Student: The target is a tetratricopeptide repeat protein from Psychrobacter, possibly just one domain of it. How does the starting minibinder sit on it?

Target: MTLLITSLIRKTTLFLAAATLSVSAMASDFNQVQREANQGNAIAQAMFGVMYDLSKGVPQDYTKAAVWYEKAANQGLAKSQYNLGVMYANGEGVRQNTATAKEWFGKACDNGNQGGCDTYRKLNQR

Starting binder: SPLSHLSPGERAAAVKAAQRRLQVLSSYADLIREFYAQKGGEGLEEKLEALREVRRAMEETIARVL

Predicted complex (target, then binder):
Amino acid sequence: MTLLITSLIRKTTLFLAAATLSVSAMASDFNQVQREANQGNAIAQAMFGVMYDLSKGVPQDYTKAAVWYEKAANQGLAKSQYNLGVMYANGEGVRQNTATAKEWFGKACDNGNQGGCDTYRKLNQR
Amino acid sequence: SPLSHLSPGERAAAVKAAQRRLQVLSSYADLIREFYAQKGGEGLEEKLEALREVRRAMEETIARVL
């Protein structure tokens, strides 16, 4: 039972990573996304955050993921605010900090991300 | 290496980590939609369908582990 669960999680993680890479290859516009992210496009910045978070077309690098998510989050992109909150909650690419995580989840909630709202409420009840 | 000796807490953490990756993948699908919609949307639906298939398979796998 335990070996089956472990093997399943590993296979699922590898399958997700492969599928993410497949979508990246289909999006043959990597250089365009890079140019727009460097020019301040928040959606492109969030896409780069995902690329480093999931090892999509680059080696996984949580530090770089957090940097790109923060750029997009500071522009009010709710999805990046939520993802950055998760990274602070887990200490992924940043030093773990629940108070900072809660602030980002609250901003994500204010910008319409329901996951941010639900997580913010849970953290306030603690 | 196998995670064969996980405690209940360790198994819950592994499931939560997989769910986090699914959430990030879902946010990427939305970002692809937003980014490529501004560019005329050619091929967008095919990209999104491939991503939806992966998400469904992942969700089914997690559900069977519970």
């Amino acid at each position: 039972m335990t070996l089956l669960i472990t093997s399943l999680i590993r296979k699922t993680t590898l399958f997700l990573a492969a599928a993410t890479l497949s979508v990246s290859a289909m999006a043959s516009d990597f250089n365009q996304v890079q140019r727009e992210a460097n020019q301040g496009n928040a959606i492109a910045q969030a896409m780069f955050g995902v690329m480093y978070d999931l090892s999509k077309g680059v080696p996984q690098d949580y530090t770089k993921a957090a940097v790109w998510y923060e750029k997009a989050a500071n522009q009010g992109l709710a999805k990046s605010q939520y993802n950055l909150g998760v990274m602070y909650a887990n200490g992924e690419g940043v030093r773990q900090n629940t108070a900072t995580a809660k602030e980002w989840f609250g901003k994500a909630c204010d910008n319409g991300n329901q996951g941010g709202c639900d997580t913010y409420r849970k953290l306030n009840q603690r | 290496s196998p995670l064969s000796h996980l405690s209940p807490g360790e198994r819950a953490a592994a499931v939560k980590a997989a769910q986090r990756r699914l959430q990030v993948l879902s946010s990427y699908a939305d970002l692809i939609r937003e980014f490529y919609a501004q560019k005329g949307g050619e091929g967008l639906e095919e990209k999104l369908e491939a991503l939806r298939e992966v998400r469904r398979a992942m969700e089914e796998t997690i559900a069977r582990v519970l």

Tutor: The binder's first helix makes most of the contacts, with its second helix alongside. Its Val24, Tyr28, Leu31 and Phe35 lie along a largely nonpolar target surface, flanked by salt bridges. All structures and binding effects here are computed, not measured.

Student: Does asparagine in place of the binder's Leu31 make it a worse binder?

Tutor: No, it is predicted to bind about the same, so the starting design stays. Leucine touches the target's Ile43, Ala46, Met47 and Lys79, while the polar asparagine keeps only Met47 and the binder shifts. The contacts don't explain why this costs so little.

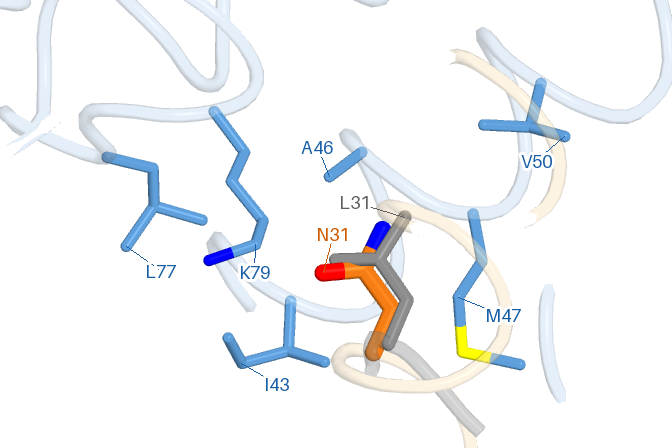
Asparagine in place of Leu31 near the target's Ile43, Ala46, Met47 and Lys79, with the old side chain gray, the new one orange and target residues blue. Only one of the repeated predictions is pictured each time, with dashes for its possible hydrogen bonds; the text counts only contacts that most of the models share.

Student: Does lysine in place of Ser1 make it stick better?

Tutor: No, predicted binding stays roughly where it was, and the replacement is dropped. Neither residue at this loop tip holds a steady target contact, though the binder's Leu3 and Met58 pick up some packing.

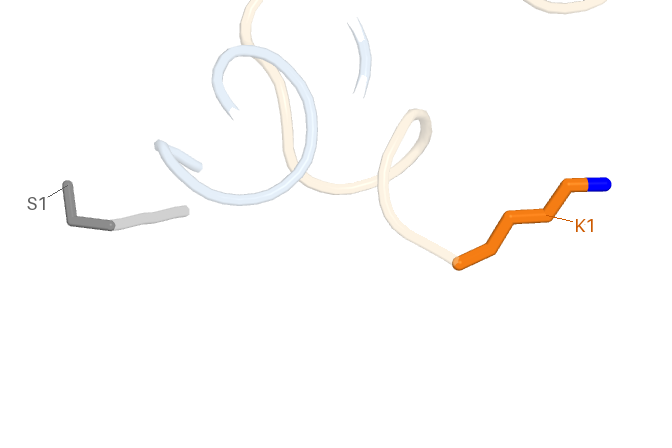
Lysine in place of Ser1, with the old binder overlaid on the new pose and no target residue close enough to draw.

Student: Will the variant with phenylalanine in place of Leu31 bind worse?

Tutor: No, better in the prediction, and it becomes the best design so far. The ring keeps all of leucine's partners and also reaches the target's Val50 and Leu77, probably filling this hydrophobic pocket more completely.

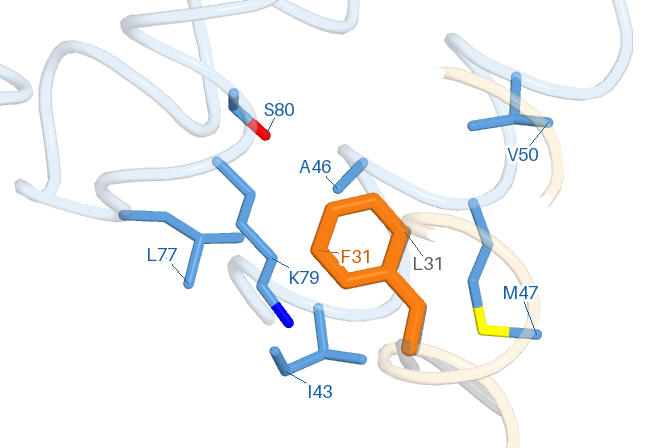
Phenylalanine in place of Leu31, among the target's Ile43, Ala46, Met47, Val50, Leu77 and Lys79.

Student: Is binding gained or reduced with arginine in place of Tyr28 and isoleucine in place of Phe31?

Tutor: Greatly reduced, by prediction, so neither is kept. Tyr28 normally rests against the target's Met47, Val50 and Lys56, beside the Phe31 pocket. With both rings gone, no reliable pose emerges, and we can't divide the blame.

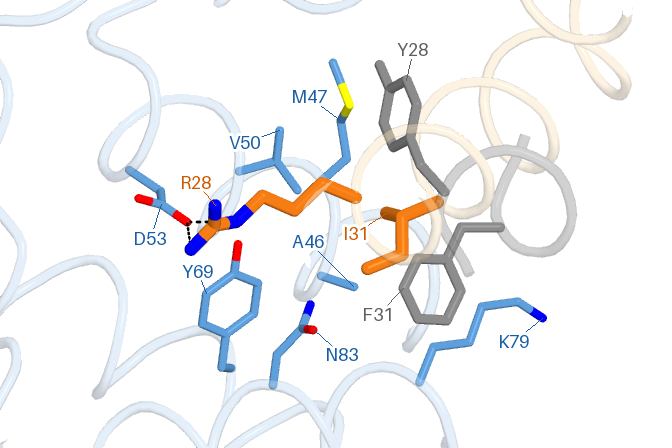
Arginine in place of Tyr28 and isoleucine in place of Phe31, near the target's Met47, Val50 and Lys79.

Student: What follows from arginine in place of Tyr28 with glutamine in place of Ala50?

Tutor: Predicted binding becomes much weaker, and both are dropped. The binder moves, and of tyrosine's partners arginine retains only the target's Val50. Binder position 50 has no steady contact either way, so the lost ring is the likelier cause, though it isn't isolated.

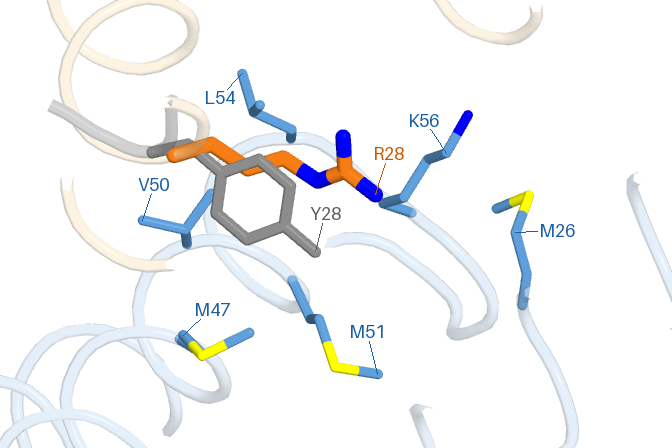
Arginine in place of Tyr28, near the target's Met47, Val50 and Lys56.

Student: How would valine in place of Ile32 and alanine in place of Glu49 change the interaction?

Tutor: They are predicted to strengthen it, and both join Phe31 in the best design so far. Position 32 only grazes the target's Met47 before and after, and position 49 has no lasting contact. That neither explains the gain nor tells us which replacement earns it.

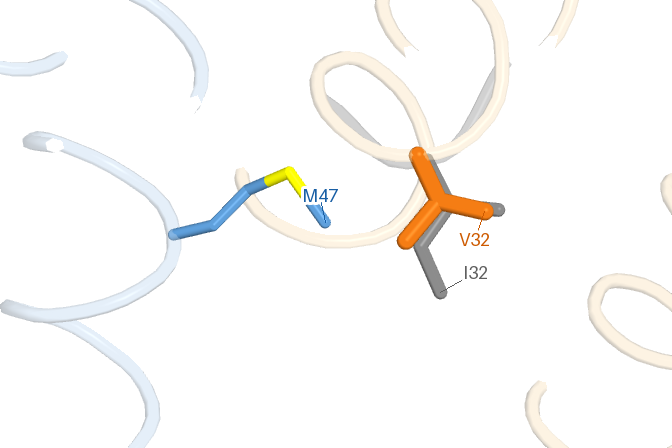
Valine in place of Ile32, beside the target's Met47.

Student: Is it a worse binder with methionine in place of Lys47?

Tutor: Yes, it is expected to bind worse, so lysine stays. Methionine packs against the target's Ala25, whereas lysine brushes its Asp29. A positive charge near that acid may be worth more than a small nonpolar contact.

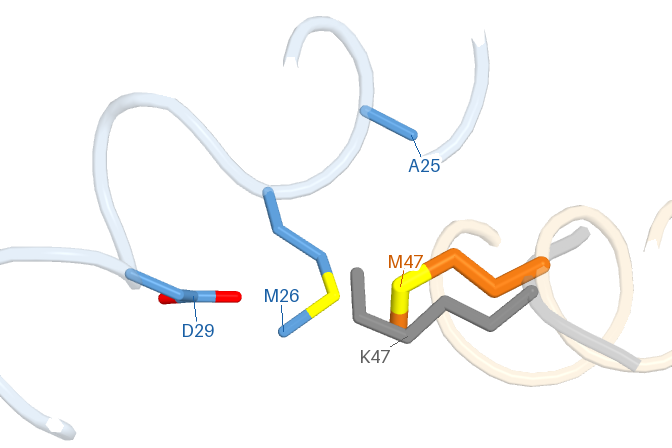
Methionine in place of Lys47, near the target's Ala25, Met26 and Asp29.

Student: Does valine in place of Ala12 improve binding?

Tutor: No, modelled binding hardly moves, and alanine stays. Neither side chain in this part of the first helix steadily meets the target, so the added bulk seems to have nothing to grip.

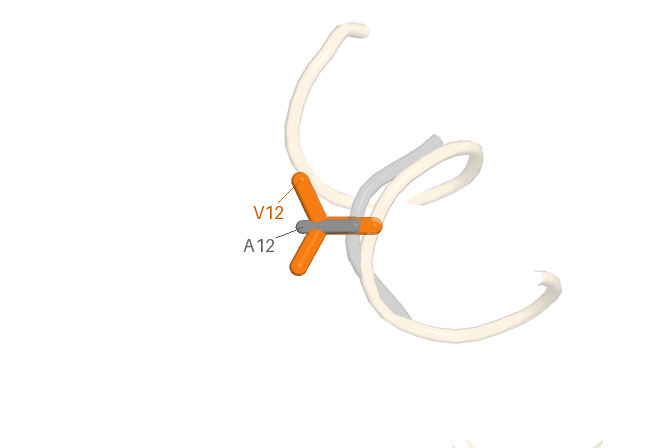
Valine in place of Ala12, with the old binder overlaid on the new pose and no target residue close enough to draw.

Student: Will glutamate in place of Leu44 make it bind worse?

Tutor: No, far better in the prediction, making this the best design so far. Neither residue at this second-helix position holds a target contact, but the pose changes. The binder's Gln23 and Gln38 gain hydrogen bonds to the target's Asn83 and Asn41, and its Glu53 forms a salt bridge with the target's Lys56. Its Arg21 loses packing against the target's Leu54. The benefit looks indirect, perhaps from better seating.

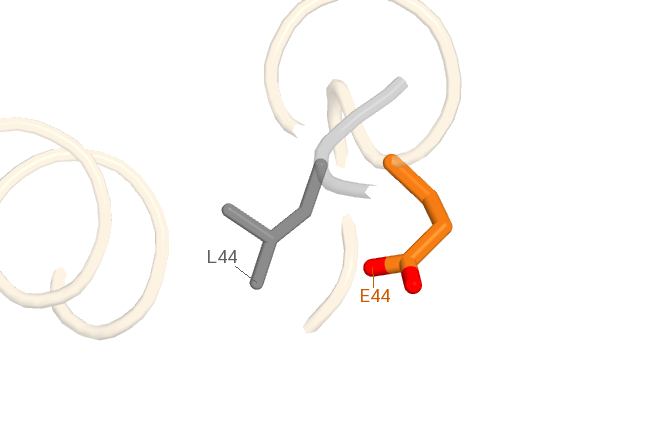
Glutamate in place of Leu44, with no target residue close enough to draw.

Student: Is binding gained or reduced with valine in place of Phe31?

Tutor: Sharply reduced, as modelled, so phenylalanine stays. Valine reaches only the target's Met47, presumably leaving the pocket underfilled. Asparagine has similarly sparse contact at little predicted cost, but that comparison is with leucine in a weaker design.

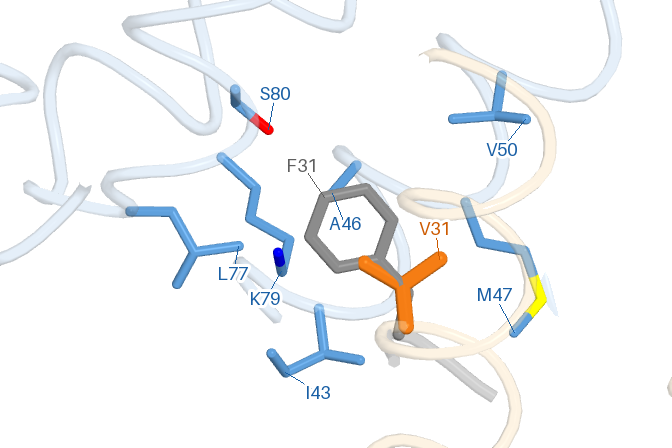
Valine in place of Phe31, among the target's Ile43, Ala46, Met47, Val50, Leu77 and Lys79.

Student: What do glutamate in place of Tyr28 and tyrosine in place of Phe31 do?

Tutor: Computed binding becomes much weaker, and neither is kept. Glu28 forms a salt bridge with the target's Lys56 but loses its Met47. Tyr31 hydrogen-bonds to the target's Ser80 but loses its Ile43 and Leu77. The binder shifts, and its Glu53 bridge breaks. The new polar bonds apparently don't repay the lost packing, though either replacement could be responsible.

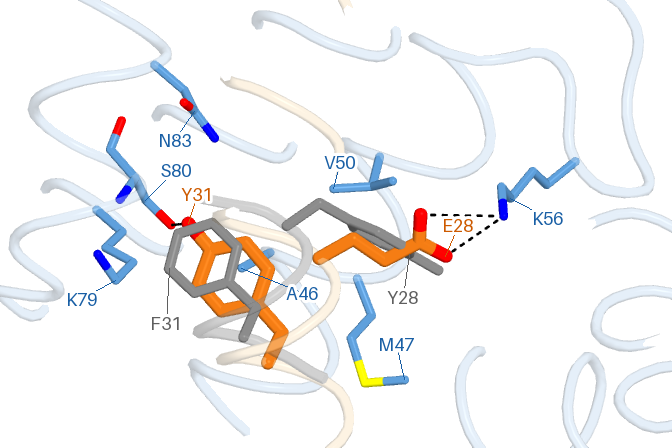
Glutamate in place of Tyr28 and tyrosine in place of Phe31, near the target's Met47, Lys56 and Ser80.

Student: How would aspartate in place of Glu46 and glutamine in place of Glu53 affect the interaction?

Tutor: They likely wouldn't change it, by prediction, and aren't carried forward. Position 46 loses a faint touch on the target's Ala25, and neutral Gln53 gives up the salt bridge to its Lys56. That bridge therefore seems dispensable.

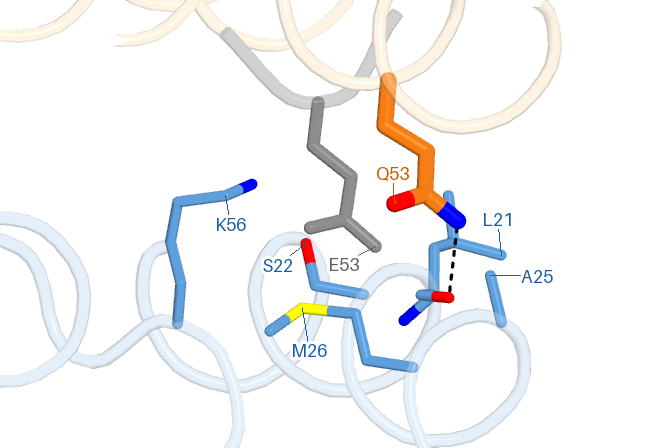
Glutamine in place of Glu53, with the target's Lys56, Ala25 and Met26.

Student: Is it a worse binder with lysine in place of Glu34?

Tutor: No, it is predicted to bind about equally, and glutamate stays. Both lean on the target's Ile43, suggesting that the side chain's carbon stem matters here more than its charge.

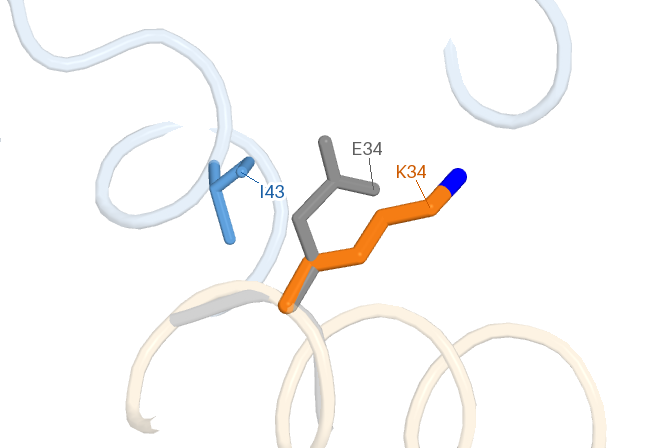
Lysine in place of Glu34, beside the target's Ile43.

Student: Do glutamine in place of Arg20 and alanine in place of Asp30 help it stick?

Tutor: No, they make predicted binding worse and are dropped. Arginine bridges to the target's Asp53 and Glu92, while glutamine merely skims its Asn90. Ala30 still touches the target's Lys79 but cannot pair with its charge. Either loss could matter.

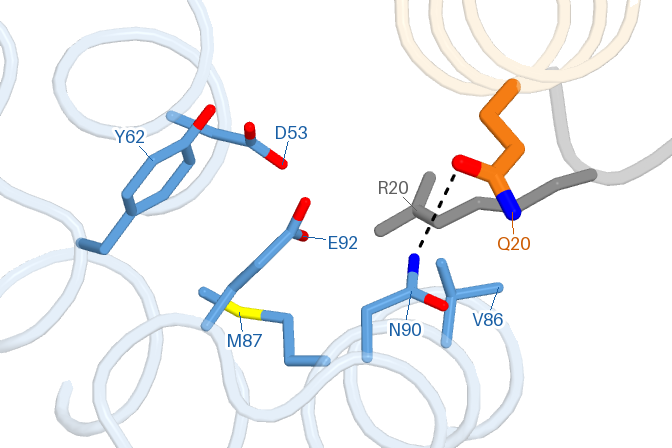
Glutamine in place of Arg20, near the target's Asp53, Asn90 and Glu92.

Student: Will the variant with histidine in place of Arg20 bind worse?

Tutor: Yes, far worse in the prediction, so arginine stays. Histidine hydrogen-bonds to the target's Asp53 and touches its Val86, but both of arginine's salt bridges go and the binder shifts. Shorter and mostly neutral, histidine probably cannot serve the two acids together.

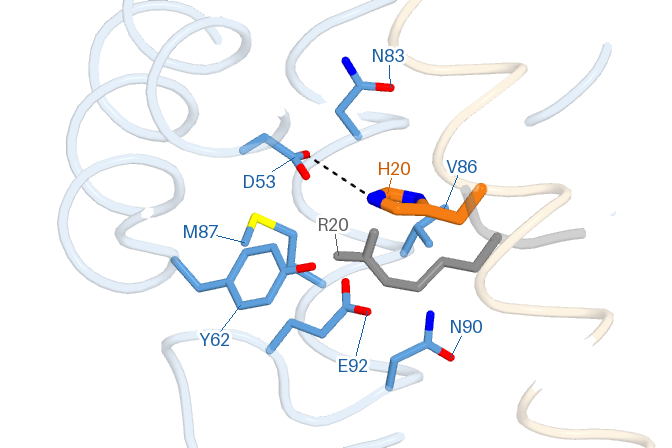
Histidine in place of Arg20, near the target's Asp53, Val86 and Glu92.

Student: Is binding gained or reduced with leucine in place of Arg21 and alanine in place of Phe35?

Tutor: Heavily reduced, by prediction, and neither is kept. No dependable pose remains. Arg21 only grazes the target's Leu54, whereas Phe35 covers its Gln32, Val33, Glu36, Ile43, Ala44 and Met47. Losing that ring is the likelier cause, though the two aren't separated.

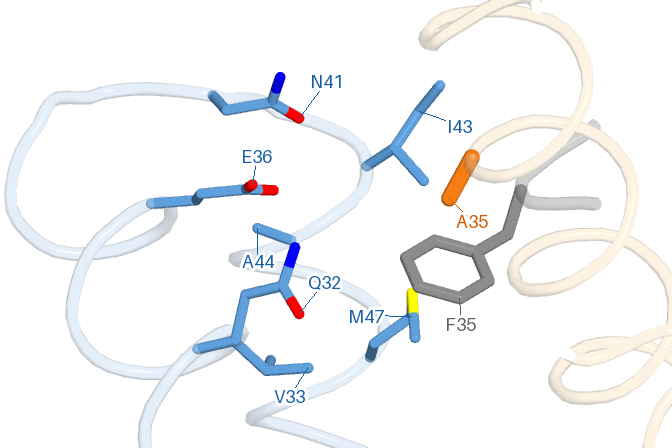
Alanine in place of Phe35, among the target's Val33, Glu36, Ile43, Ala44 and Met47.

Student: Which design comes out best overall?

Tutor: The one carrying Phe31, Val32, Glu44 and Ala49. It is predicted to bind far better than the start, with a confidently modelled interface.

Final binder: SPLSHLSPGERAAAVKAAQRRLQVLSSYADFVREFYAQKGGEGEEEKLAALREVRRAMEETIARVL

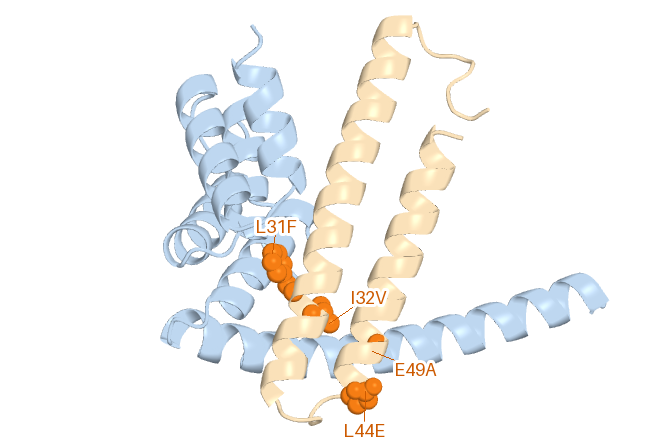
The final complex, with the target pale blue, the binder pale orange and side chains that differ from the start as orange spheres.

Student: So what does this target want from a binder?

Tutor: The predictions favor a row of aromatic rings around the target's Met47: the binder's Tyr28, Phe31 and Phe35. The evidence is clearest for Phe31, since the others change only in paired replacements. They also favor a long, positive Arg20 facing the target's Asp53 and Glu92, and Lys47 near its Asp29. The binder's Asp30 may help by pairing with the target's Lys79.

Away from the main contacts, they favor Glu44, and Val32 together with Ala49, while the charges at binder positions 34 and 53 look negotiable. They argue against shrinking the rings, trading their packing for polar bonds, or removing the positive charge at binder position 20 or 47.